# Exploring a minibinder for Cas2

The target is the CRISPR-associated endoribonuclease Cas2 from unclassified Candidatus Margulisiibacteriota.

Target sequence: MFVIVTFDIVQAPTRREMGRRIYRVAKVMKAFGHRVQKSVFECHLDNPQIETLKMRIMMEINIELGDNVRFYKVCNSCFEKIEVLGMEGVTEDQEVYIF

Starting binder: NFYSSDEERRAALRQAQRLELALAKEAHRLAKKESDPARKAKLRDKEKDHLDIYFMAQRRLQQ

All structures and binding changes here are computed predictions, not measurements.

## Mutant 1

Problem: What does A16W do to the starting binder?

Solution: Predicted affinity falls sharply. A16, in the binder's first helix, rests against target P48, and with tryptophan there the model finds no reliable binding arrangement. The large ring probably cannot fit where a methyl group sat.

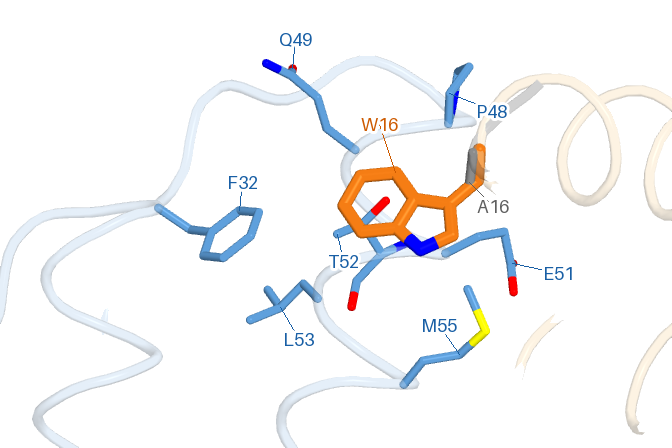
A16W overlaid on the earlier pose near target P48, E51 and T52, with the old side chain gray, the new one orange and target residues blue. Each close-up shows one of several predicted models, with close polar atoms joined by dashes; a bond that most other predictions lack is treated as absent in the text.

## Mutant 2

Problem: How do A12V, E20I and D49E fare together?

Solution: The mutant is a far poorer predicted binder, with no dependable pose. In the first helix, A12 touched target N47, and E20 formed a salt bridge with target R56 that isoleucine cannot make. D49, in the second helix, had no consistent contact. This mutant cannot separate their effects.

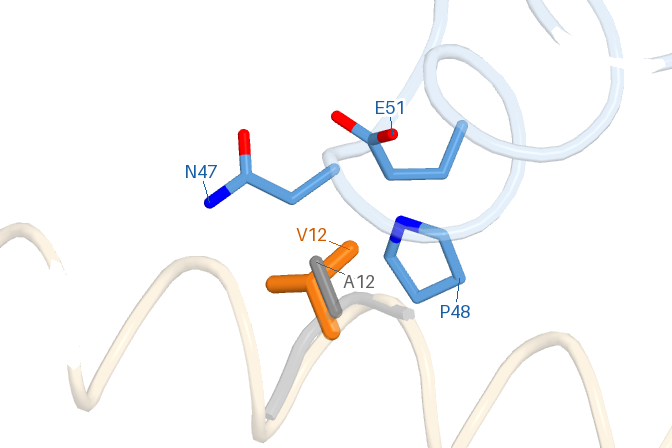
A12V superimposed on the earlier pose, beside target N47, P48 and E51.

## Mutant 3

Problem: What follows from F2V in the binder's N-terminal loop?

Solution: The predicted effect is strongly negative. F2 lies against target I50, F71 and K73, and its backbone hydrogen-bonds to K73. The mutant cannot be placed with confidence, suggesting that valine, though hydrophobic, is too short to replace the ring.

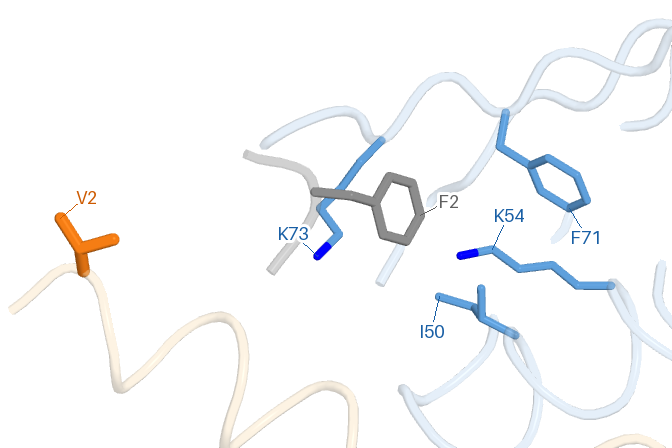
F2V overlaid on the earlier pose, with target I50, F71 and K73.

## Mutant 4

Problem: What happens with L13G in the first helix?

Solution: Predicted affinity drops steeply, and the pose becomes uncertain. L13 leaned on target M55. Glycine has no side chain to offer and tends to destabilize helices, either of which could explain the loss.

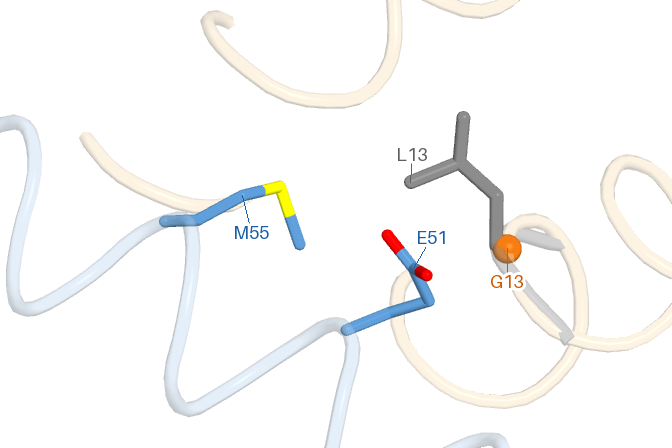
L13G set on the earlier pose, near target E51 and M55.

## Mutant 5

Problem: How does E8L affect the first helix's hold on the target?

Solution: This is a much poorer predicted binder, lacking a reliable pose. The mutation swaps a charged side chain for a hydrophobic one, but E8 only grazed target N47, so the contacts do not explain the result.

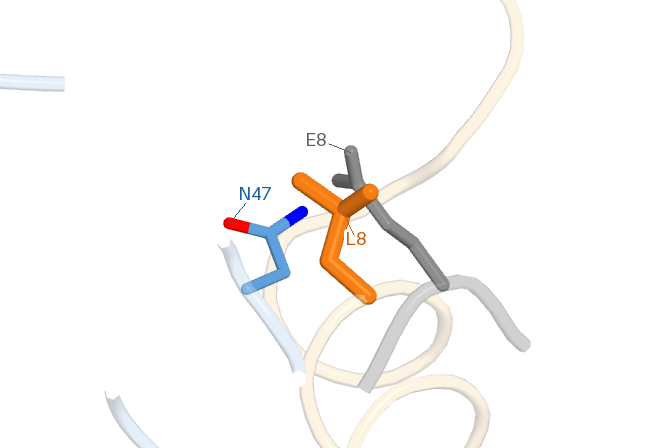
E8L overlaid on the earlier pose, next to target N47.

## Mutant 6

Problem: What does A12V do alone?

Solution: Predicted affinity falls a long way. The fit of A12 against target N47 gives way to an uncertain pose, perhaps because branched valine crowds this spot or suits the helix less well. This mutation could by itself account for mutant 2's result.

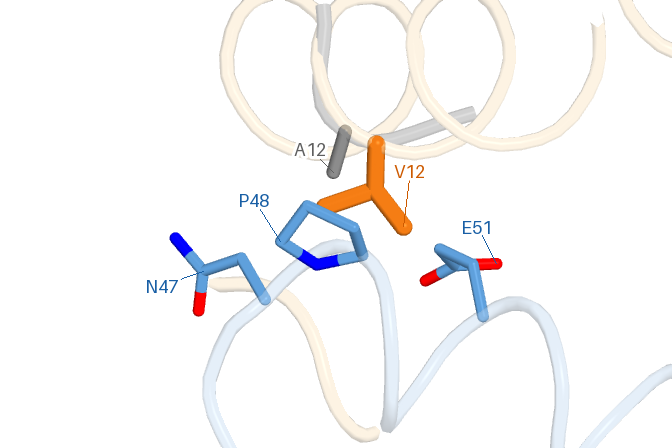
A12V placed on the earlier pose, among target N47, P48 and E51.

## Mutant 7

Problem: How does L13I compare with the starting binder?

Solution: It is a better predicted binder and becomes the running best. Where leucine touched target M55, isoleucine rests against target E51. It keeps the hydrophobic bulk that glycine lacked, and its different branching may fit the target helix more snugly.

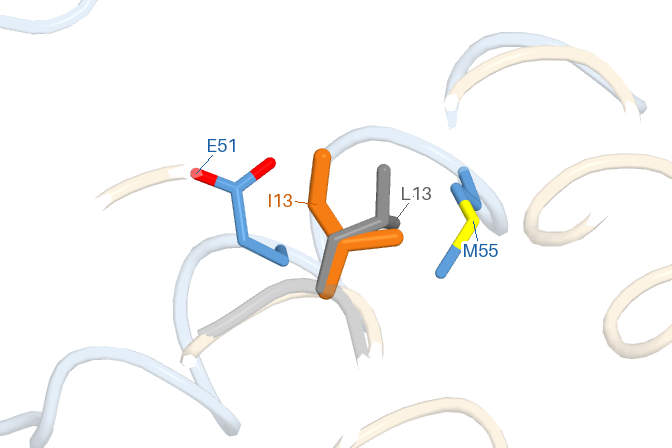
L13I in close-up, with target E51 and M55.

## Mutant 8

Problem: What comes of adding E8D, A16L and I53A to the running best?

Solution: The predicted effect is heavily negative, leaving no trustworthy pose. E8 only brushed target N47, A16 sat against target P48, and I53, in the second helix, covered target M55 and R56. Leucine may crowd the interface while alanine leaves a gap, but no mutation is isolated.

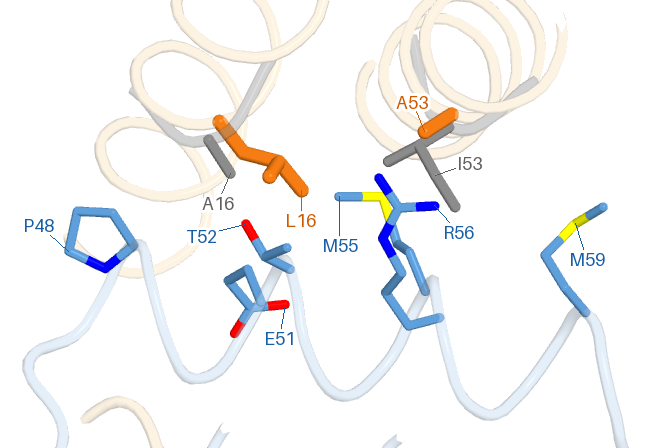
A16L and I53A overlaid on the earlier pose, near target P48, M55 and R56.

## Mutant 9

Problem: What is the combined effect of F2S, A16L and A41K?

Solution: Predicted affinity plunges, and no convincing pose emerges. Serine removes the ring that met target I50, F71 and K73, while leucine adds bulk beside target P48. Either seems a likelier cause than the mutation at A41, a second-helix residue with no regular target contact.

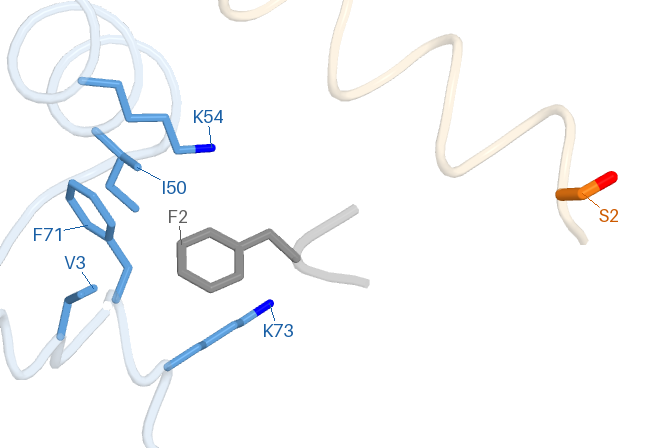
F2S superimposed on the earlier pose, with target I50, F71 and K73.

## Mutant 10

Problem: How does the running best respond to E20N?

Solution: Predicted affinity is essentially unchanged, and the mutation is not kept. The salt bridge from E20 to target R56 is replaced by a hydrogen bond from N20 to target T52. Binder A16 gains contact with target E51, while binder H50 loses its hydrogen bond to target R56 and binder M56 leaves target M59. The gains and losses appear to cancel.

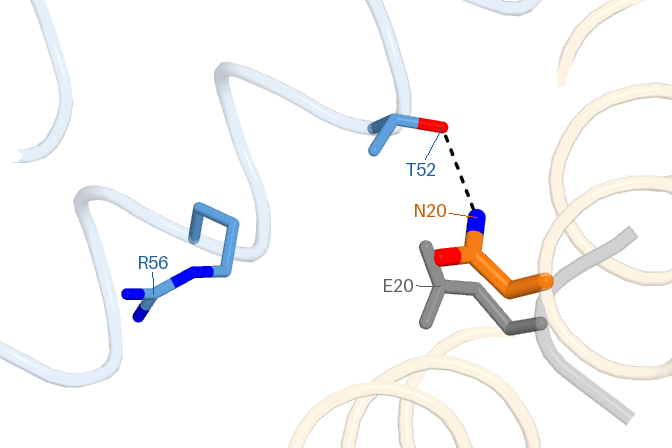
E20N in close-up, beside target T52 and R56.

## Mutant 11

Problem: Where do E20D, A57N and R60A lead?

Solution: They give a far poorer predicted binder with an unresolved pose. E20D shortens the acid that paired with target R56. In the second helix, A57N puts a polar group against hydrophobic target M55. R60A gives up contact with M55 and a salt bridge to target E51, though it also removes a positive charge near target K54. Each mutation's share is unknown.

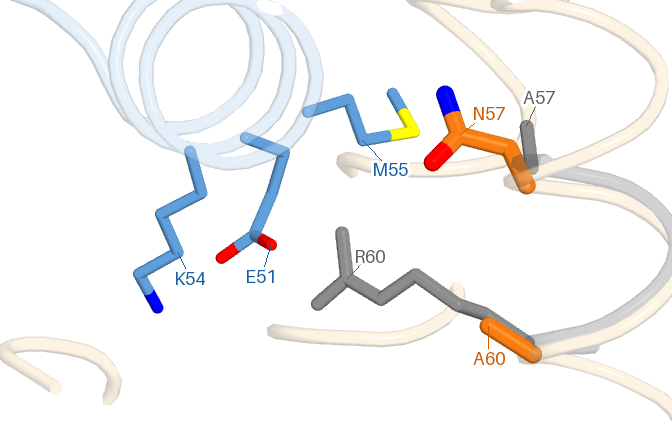
R60A and A57N overlaid on the earlier pose, with target E51, K54 and M55.

## Mutant 12

Problem: What do E8R, M56Y and R60V do together?

Solution: Predicted affinity falls greatly, with no credible pose. Flexible binder M56 nestled among target M55, M58 and M59, where a rigid tyrosine may fit badly. Valine cannot keep R60's salt bridge to target E51, and E8R reverses a charge at the interface's edge. Any of these could contribute.

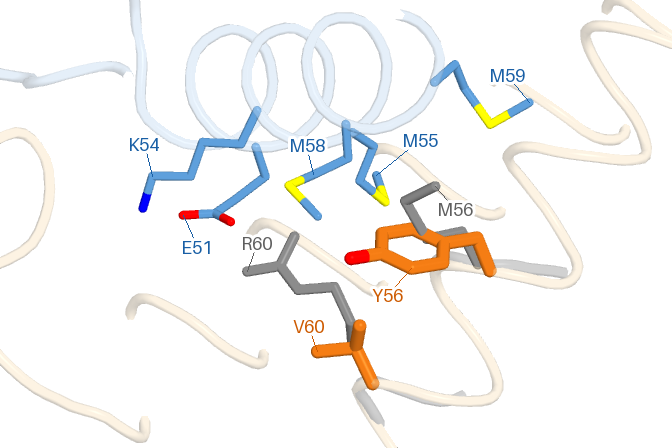
M56Y and R60V set on the earlier pose, near target E51, M55, M58 and M59.

## Mutant 13

Problem: How does the combination of F2S, Y3F and A41K perform?

Solution: The predicted effect is severely negative, and the pose is again uncertain. In the binder's loop, Y3 touched target N47 and E51 and hydrogen-bonded to E51, probably through the hydroxyl that phenylalanine lacks. A41 had no contact to lose. Removing F2's ring may explain the result, so the hydroxyl's value remains unclear.

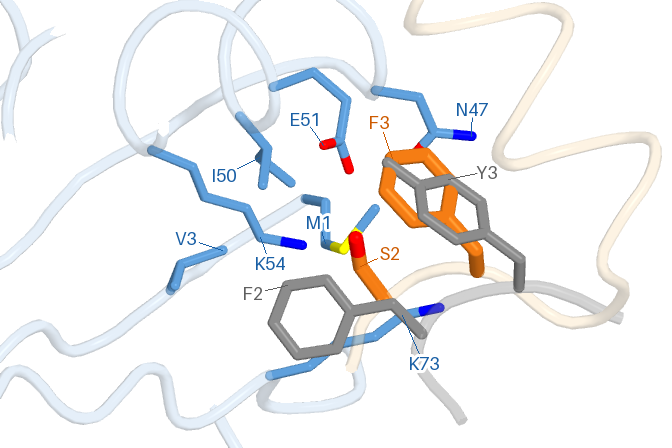
F2S and Y3F overlaid on the earlier pose, with target N47, I50, E51 and K73.

## Mutant 14

Problem: What results from E20N, D52Q and I53V?

Solution: Predicted affinity rises, and all three mutations join L13I in the running best. N20 hydrogen-bonds to target T52, Q52 keeps its position's contact with target M59, and the smaller V53 still covers target M55 and R56. Binder D49 now lies against R56 and forms a salt bridge with it, apparently taking over from E20. Binder H50 loses its hydrogen bond to R56, and binder R60 no longer sits near the like charge of target K54.

E20N alone was neutral, so the gain presumably needs one or both second-helix mutations.

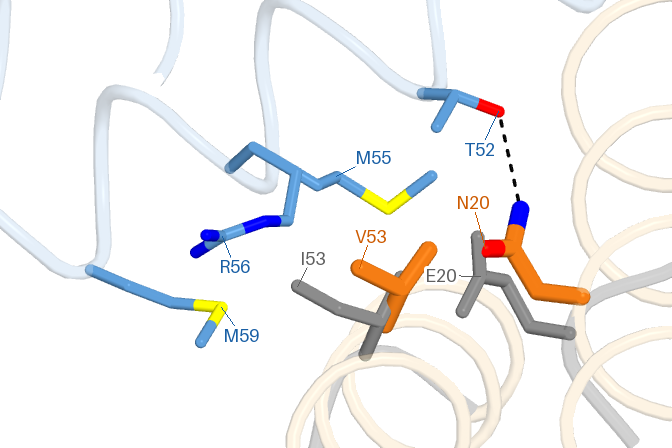
I53V and E20N in close-up, with target T52, M55, R56 and M59.

## Mutant 15

Problem: What does A16W do in this new background?

Solution: It yields a much poorer predicted binder. A16 still sat against target P48, and tryptophan again leaves no reliable pose. The nearby mutations seem to have opened no room for it.

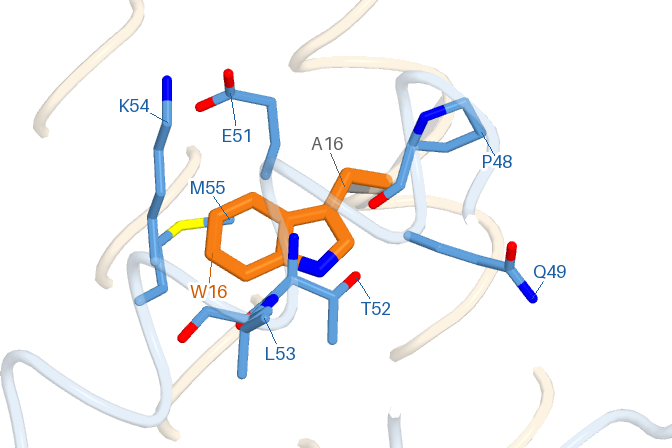
A16W superimposed on the earlier pose, near target P48, E51 and T52.

## Mutant 16

Problem: What is the effect of L23F in the first helix?

Solution: The predicted effect is negative. Neither leucine nor phenylalanine makes lasting contact with the target here, so the interface offers no clear explanation. The ring might disturb the binder's own packing.

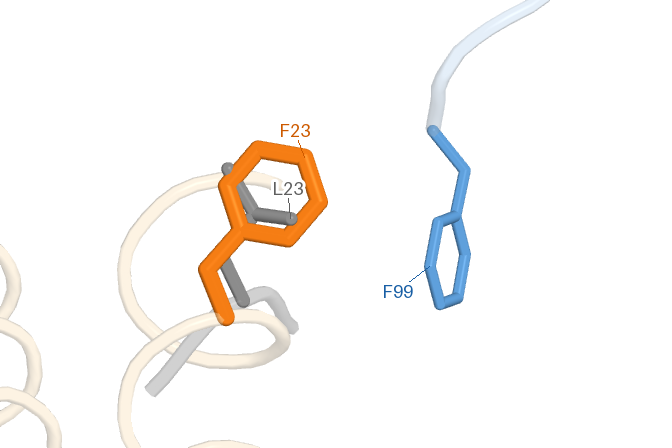
L23F in close-up, with target F99.

## Mutant 17

Problem: How does A12S compare with the running best?

Solution: Predicted affinity falls, though less drastically than with valine earlier. Serine keeps alanine's contact with target N47. It is small enough to stay in place, but its polarity or weaker helix preference may carry a cost.

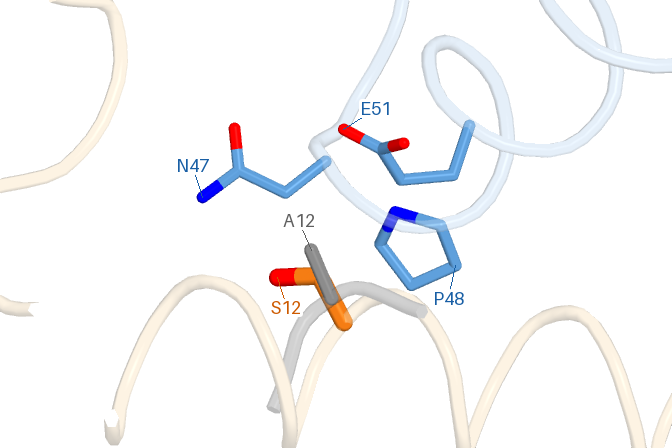
A12S in close-up, beside target N47, P48 and E51.

## Mutant 18

Problem: What happens with F2K?

Solution: The mutant is a far poorer predicted binder. Lysine retains neither F2's packing against target I50, F71 and K73 nor the backbone hydrogen bond to K73. Like valine and serine, it lacks the ring this patch seems to need, and target K73 may also repel it.

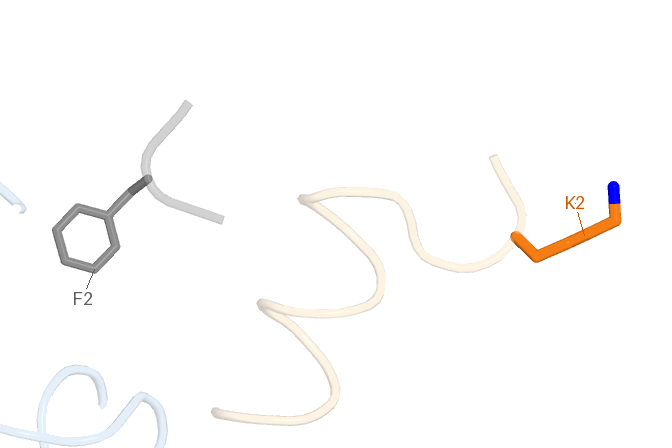
F2K in close-up, with the earlier binder overlaid on the mutant's pose.

## Mutant 19

Problem: What does K46L do in the second helix?

Solution: Predicted affinity declines. K46 only skimmed target F99, and leucine makes no persistent target contact, although binder F2 gains one with target V3. These small shifts do not clearly explain the loss.

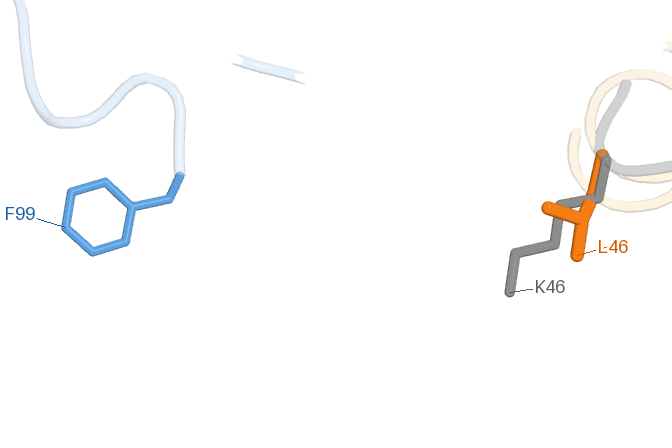
K46L in close-up, with target F99.

## The final design

Mutant 14 is the best overall. It carries L13I, E20N, D52Q and I53V, has a confidently modelled interface, and is a far better predicted binder than the starting design.

Final binder: NFYSSDEERRAAIRQAQRLNLALAKEAHRLAKKESDPARKAKLRDKEKDHLQVYFMAQRRLQQ

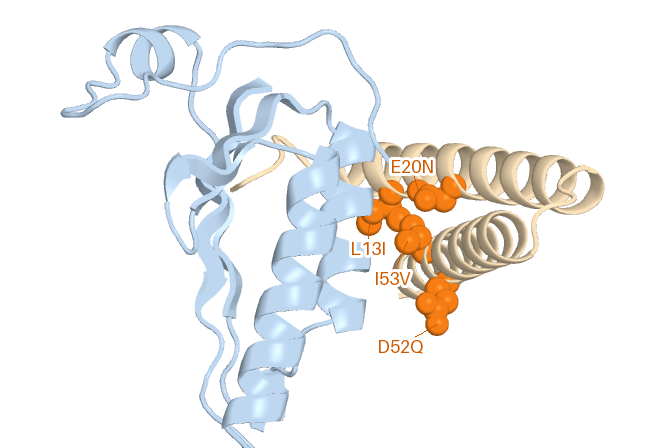
The final complex, with the target pale blue, the binder pale orange and the side chains that differ from the start as orange spheres.

## What this target wants

The predictions favor a binder that covers the target helix from N47 to M59 and reaches F71 and K73 with its loop. In that loop, they favor phenylalanine at position 2, with Y3 alongside to hydrogen-bond to target E51.

In the first helix, they favor alanine at 12 and 16, against target N47 and P48, and isoleucine at 13, against target E51. Position 20 can be a neutral asparagine bonding to target T52.

In the second helix, the favored design sets V53, M56 and A57 against target M55, and Q52 and M56 against target M59. Salt bridges flank this hydrophobic patch, from binder D49 to target R56 and from binder R60 to target E51. These positions were mutated only in combinations, so their individual needs are less certain.

The predictions argue against losing the ring at 2, enlarging 12 or 16, or placing glycine at 13. They also disfavor the hydrophobic replacements tried at peripheral positions 8, 23 and 46, none of which gives that residue a dependable contact with the target.